Mutating a minibinder against a ubiquinone-binding protein

The target is a ubiquinone-binding protein from Alphaproteobacteria.

Target sequence: MRGTISKSCGRRAPPDGDRVPKRRIVHKVPQSAGQMFGLVADVEAYPRFLPGCKDLKVLSSREADGKRLIVADMVVGYKMMTETFRSEVTIDEADKSIKVHYVRGPFRHLDNDWRFRDLPEGGSEIAFFIDFELKQRRLGLLVGGLFEHVFMRLIDAFESRARSVFPVV

Starting binder sequence: MSEKIMEEFMQIFDEIMEEFEKEMEKLMKKIERKAKSRKERAEAYKLAKQAVLAFMYLVMQYLPVYVASAEAAEEEEEEEQ

A model of the two together, with the target as the first chain:
Amino acid sequence: MRGTISKSCGRRAPPDGDRVPKRRIVHKVPQSAGQMFGLVADVEAYPRFLPGCKDLKVLSSREADGKRLIVADMVVGYKMMTETFRSEVTIDEADKSIKVHYVRGPFRHLDNDWRFRDLPEGGSEIAFFIDFELKQRRLGLLVGGLFEHVFMRLIDAFESRARSVFPVV
Amino acid sequence: MSEKIMEEFMQIFDEIMEEFEKEMEKLMKKIERKAKSRKERAEAYKLAKQAVLAFMYLVMQYLPVYVASAEAAEEEEEEEQ
């Protein structure tokens, strides 16, 4: 039974078991889940506020099974370059969830999922998930780590600033 | 107040995108030095541009929560004033 054994028994073989996946983020705000859901679901407003979002064109919009299904083209620009990204957005009012499925562009796949829920102590919790892979396998192997590294730095910077602005939790 | 918060988020965004572009340029220059033709060099530049725009689109999937948070905070401050 033994001191070394307790290290074996007590030590988790993957420290990864305690580590939150870098593509899954939880964000807390003082506003209600309904307010935050409504603001994020208003995708047609994005060109007014998001840097690099030059345009968003709704190609189709319909309701099925209590969900609103949107197909949209987002024109993304950086300096003199532009690219159009097509996605399918599923907005579920009952679950307060937003799912984005990438349809056309330079990704082999990109999916993200938003969930909004009210907290018992007040405010709300926003869960974000993202999963992606670039079409260009050679480029994806070379720059995938850079994407993740820089994206995580972005997340850390925004979360740090958000905590100073929204002193909840 | 929310315009100032928004400007700070946008500044962070700009800094991160510039860092990403600089790192991409370094990586693509290494690939270019191995290129054996003008066509291969042109393909490397095209891939770099696509990677930058793809990264920006990836960020656009995440950024709205912070924009919405800033806008909501402004609305609450105005109502209390």

Every structure here, and every gain or loss in binding, is a computational prediction that no measurement has confirmed.

We begin with the binder mutations L27R+E71R, which outperform the starting design in silico. On the first helix, L27 only leans against the target's L142. Arginine keeps that contact, reaches L146, and hydrogen bonds to the backbone of L142 and V143. On the second helix, R71 settles against the target's F49, which the glutamate hardly reached, although it sits near the like-charged R48. Arginine's long stem and polar tip plausibly suit both sites, but we cannot divide the credit. This design becomes the reference, the best so far, on which the next mutations are made.

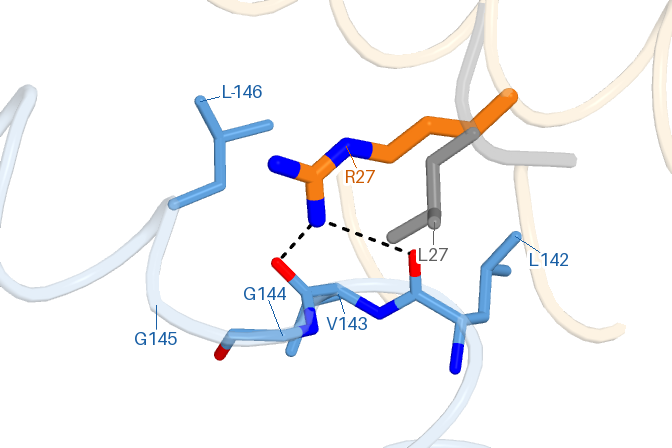
L27R beside target residues L142 to L146, with the old side chain in gray, the new one in orange and the target's residues in blue. In every panel, a dashed line is a polar contact in that particular model; the text counts only contacts that most of the models share.

In round two, E8I+M10F makes no appreciable computed difference. Both positions are on the first helix. I8 rests against the target's R161, and F10 meets the target's P51 just as methionine did. Extra hydrophobic bulk seems to buy little here, and the reference stays.

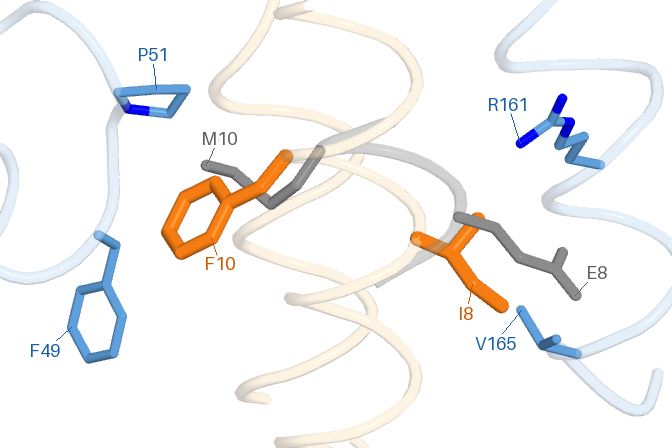
E8I+M10F with target residues F49, P51, R161 and V165.

Next comes M10L+I16V+F55L, which is computed to be unfavorable. L10 still touches the target's P51, and V16 keeps R153 and L154 while adding V150. On the second helix, L55 has the same target neighbors as phenylalanine: F147, V150 and F151. The contacts offer no clear explanation, though leucine may fill this aromatic patch less well. We keep none of the three.

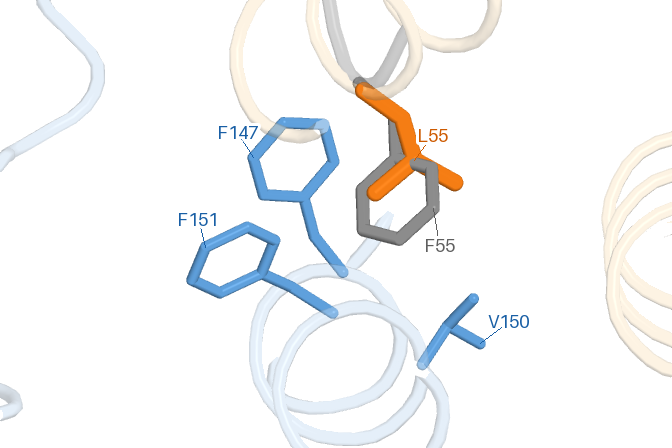
F55L with target residues F147, V150 and F151.

Round four tries L53G+A70K, and it underperforms in silico. The binder's L53 lies across the target's G77, M81, T82 and E83, and glycine gives up that coverage. K70 finds no lasting partner. The lost leucine surface is the likelier cause, perhaps compounded by glycine's flexibility in a helix. The pair is dropped.

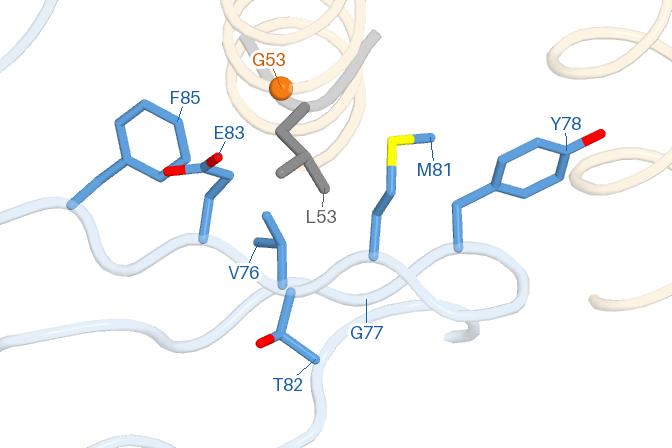
L53G with target residues V76 to Y78, M81 to E83, and F85.

With I5E+V59G, the computed change is favorable. Near the binder's N-terminus, E5 keeps the target's V165 but lets go of F166, while the binder's M1 and F9 now reach V165. G59 largely gives up valine's contact with the target's L154, which the binder's F13 picks up. The mutated residues themselves lose contacts, so the benefit may come from their neighbors settling differently. This is our new reference.

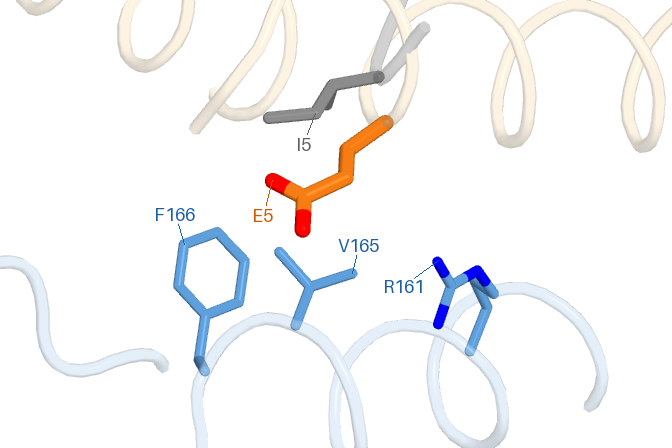
I5E with target residues R161, V165 and F166.

Round six, E8D+L53W+R71K, underperforms by a wide margin in silico. D8 preserves a salt bridge to the target's R161, and W53 touches the same target residues as leucine, from V76 to F85. K71 stays against the target's L39 and F49 but loses the salt bridge that R71 makes with D42 in this reference. That loss could matter, as could a tryptophan crowding a site that leucine already covers. The reference stands.

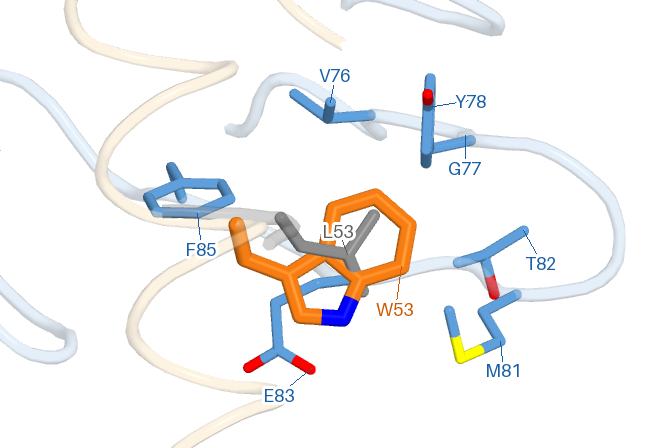
L53W with target residues V76 to Y78, M81 to E83, and F85.

For E8R+E18W+V65L, the prediction is essentially unchanged. R8 replaces the salt bridge to the target's R161 with a like-charge encounter, while W18, like the glutamate before it, only grazes the target's Y78. On the second helix, L65 keeps valine's target partners H27, W114 and I126 and adds F166. Either the effects cancel or each is small, and nothing is carried forward.

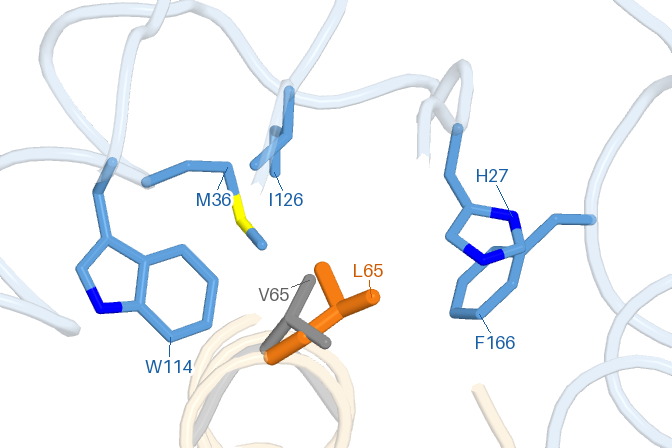
V65L with target residues H27, M36, W114, I126 and F166.

Round eight brings E5V+E18V+F55M, computed to be unfavorable. V5 regains the target's F166, though the binder's M1 leaves V165, and V18 remains almost out of reach of the target. M55 retains the target's F147, V150 and F151. Both replacements of F55 have now appeared in weaker predicted binders, which suggests that its ring matters, although neither was tested alone. We return to the reference.

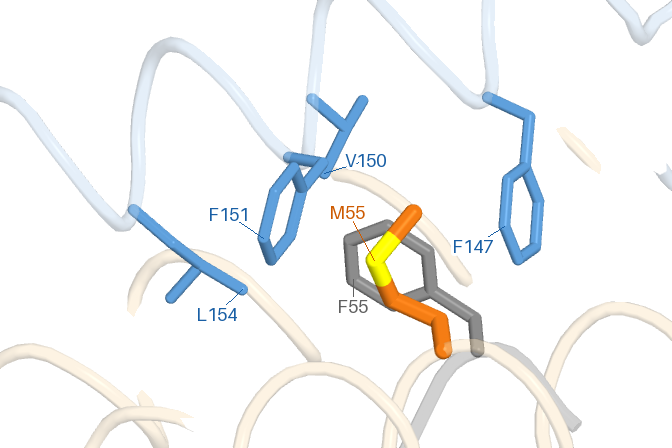
F55M with target residues F147, V150, F151 and L154.

The pair V65L+A68T also underperforms in silico. This time L65 meets the target's H27, W114 and I126 without reaching F166. T68 keeps the target's L39 and trades M36 for V40, and the binder's R71 loses its salt bridge to D42. Since V65L was tolerated in round seven, suspicion falls on threonine, a branched, polar residue on a hydrophobic surface. The pair is set aside.

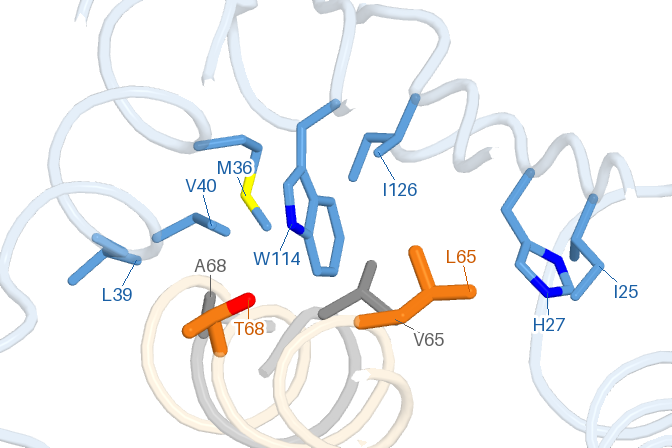
V65L+A68T with target residues H27, M36, L39, V40, W114 and I126.

In round ten, E8D+A54I is computed to be strongly unfavorable. D8 again holds the salt bridge to the target's R161. The binder's A54 sits among the target's F85, F107 and F147; isoleucine loses F85 and extends to P106, L134 and L139. Meanwhile, the binder's L58 loses the target's L110 and F151. A larger residue may be wedging the helix out of place, but E8D also featured in the large drop of round six, so we cannot clear it. Neither is kept.

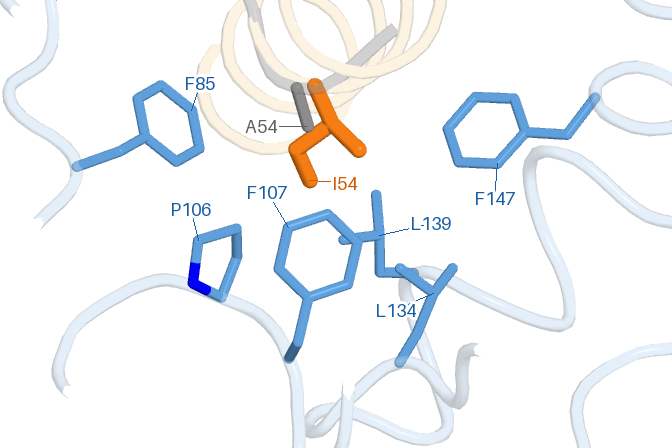
A54I with target residues F85, P106, F107, L134, L139 and F147.

Now take I31L+R71E, which underperforms the reference in silico. On the first helix, L31 slips away from the target's L142. E71 keeps the target's L39 but loses F49 and the salt bridge to D42, which an acidic side chain cannot make. This fits a preference for arginine at binder position 71, though I31L may share the cost. The reference is unchanged.

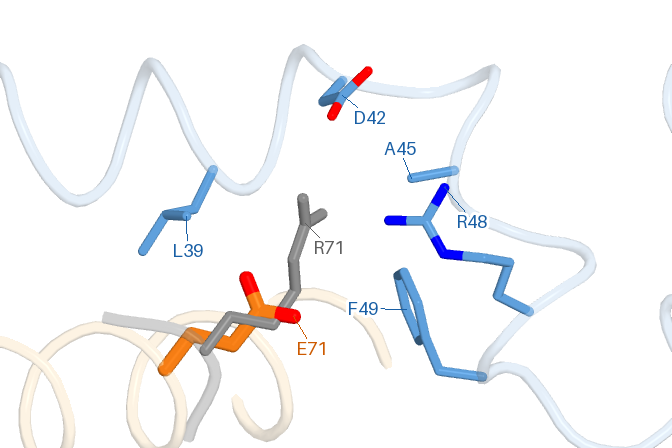
R71E with target residues L39, D42, A45, R48 and F49.

Round twelve is E18D+L47Q+Y66Q, and the computed effect is unfavorable. Binder position 18 remains peripheral, while Q47 loosens leucine's contact with the target's R138. Y66 hydrogen bonds to the target's H27 and lies against F158 and F166, and glutamine keeps almost none of this. Losing nonpolar surface at these two second-helix sites is a reasonable explanation. We discard the set.

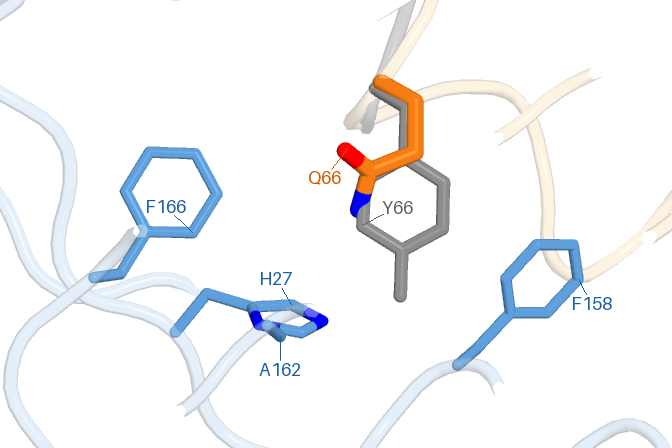
Y66Q with target residues H27, F158, A162 and F166.

M17K+R27K+A51L performs on a par with the reference in silico. K17 lies against the target's Y78 as methionine did, and L51 reaches the target's L134. K27 stays with the target's V143 and L146 but lacks arginine's backbone hydrogen bonds. Those bonds may be dispensable, or the new leucine contact may compensate. The reference stays.

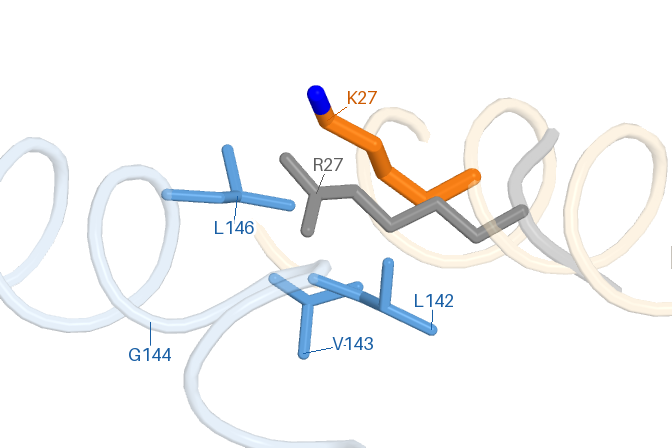
R27K with target residues L142, V143, G144 and L146.

Round fourteen, E23L+R27P+A54P, is computed to be highly unfavorable. L23 keeps the target's L146 and adds V150. P27 loses L146 and the backbone hydrogen bonds, and P54 exchanges the target's F147 for P106. Given the previous round, the missing bonds alone seem an unlikely explanation. Proline has no backbone NH to sustain a helix, and each helix now contains a new one, so distortion is plausible. All three are dropped.

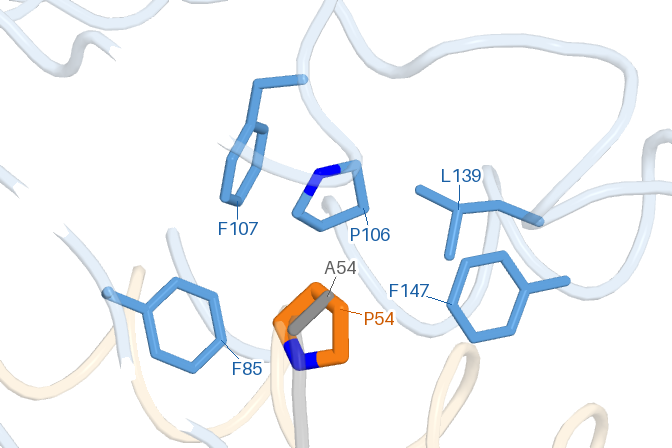
A54P with target residues F85, P106, F107, L139 and F147.

Then F9I+Y57R underperforms in silico. On the first helix, I9 keeps the target's F158 and R161 but falls short of A162 and V165. On the second, R57 keeps the target's M74, V76 and F85 while losing Y102 and L110. Each mutation removes a ring, and one puts a charge in largely hydrophobic surroundings, so either could be responsible. We keep both aromatics.

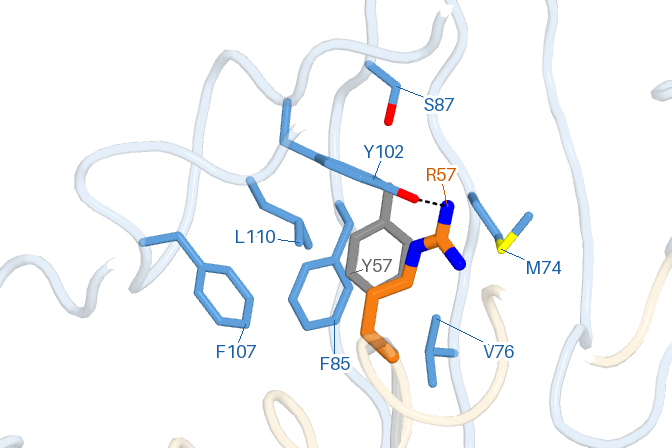
Y57R with target residues M74, V76, F85, S87, Y102, F107 and L110.

In round sixteen, I16A+L58A+V65L outperforms the reference in silico. A16 keeps the target's L154 and releases R153. A58 keeps the target's F132 and F151, gives up L110 and F147, and gains F107. L65 reaches the target's F166 again, and the binder's Y57 gains a hydrogen bond to S87. As V65L brought no gain in its earlier combinations, the alanines may be letting the helices seat more comfortably, though that is an inference. All three enter the reference.

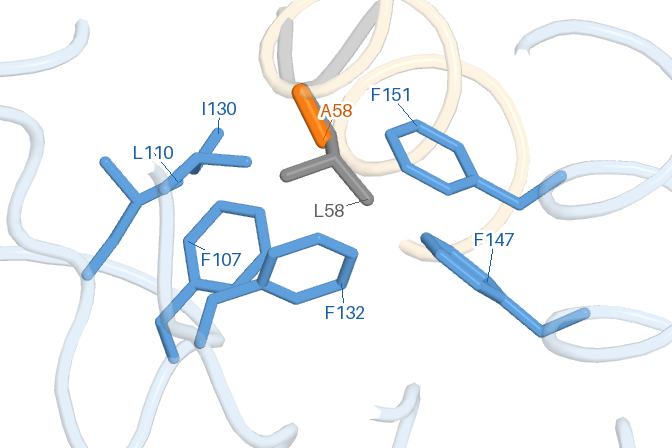
L58A with target residues F107, L110, I130, F132, F147 and F151.

Against that reference, E5N+A16Q+L65I is computed to be markedly unfavorable. N5 keeps the target's V165 and adds a hydrogen bond to R161. Q16 still meets the target's L154, but with a larger, polar side chain. I65 loses the target's F166, as does the binder's Y66. Crowding at position 16 or a poorer fit around F166 may contribute, but these modest contact changes do not account for so large a drop. None is kept.

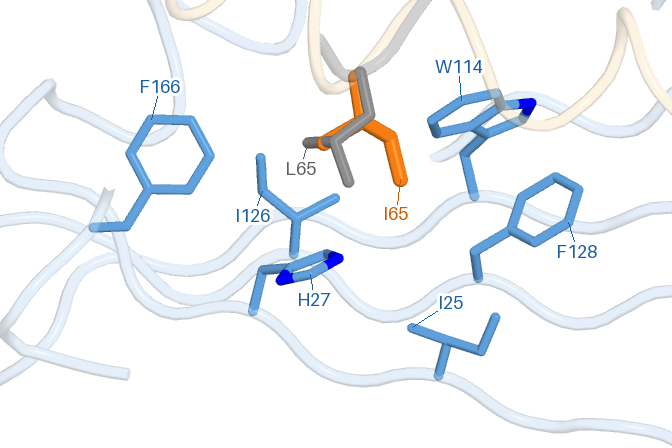
L65I with target residues I25, H27, W114, I126, F128 and F166.

The best design is therefore that of round sixteen, carrying I5E+I16A+L27R+L58A+V59G+V65L+E71R. It far outperforms the start in silico, and its interface is predicted with confidence.

Final binder sequence: MSEKEMEEFMQIFDEAMEEFEKEMEKRMKKIERKAKSRKERAEAYKLAKQAVLAFMYAGMQYLPLYVASARAAEEEEEEEQ

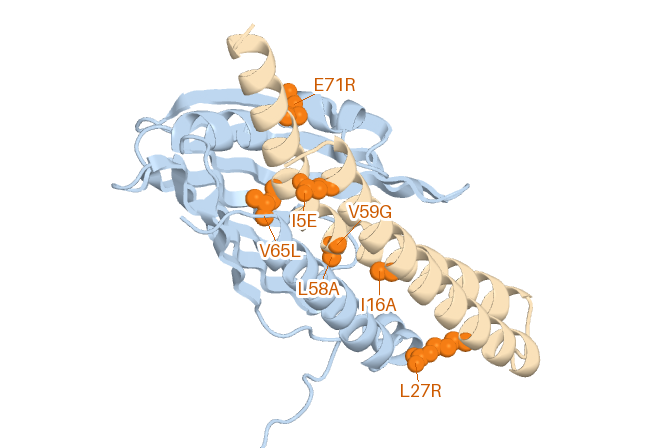
The final complex, with the target in pale blue, the binder in pale orange and the side chains that differ from the start as orange spheres.

So what does this target want? Bearing in mind that every mutation was tested in company, the predictions favor a hydrophobic face with well-placed rings. These are the binder's F9 against the target's F158 and V165, F55 against F147 and F151, Y57 against F85 and Y102, and Y66 against F158 and F166. Leucine suits binder position 53, across the target's V76 to F85 region, and is accommodated at 65, beside W114. The binder's F20, Y62 and P64 also line the modelled interface but were never varied.

Between the large residues, the predictions favor small ones: alanine at binder positions 16, 54, 58 and 68, and glycine at 59. Toward the ends of the interface, they favor glutamate at 5, arginine at 71 beside the target's L39 and F49, and arginine or possibly lysine at 27 beside L146. They argue against new prolines in the helices, replacing the key rings, making position 53 much smaller or larger, and perhaps aspartate at 8. Above all, they give no reason to add bulk simply to touch more of the target.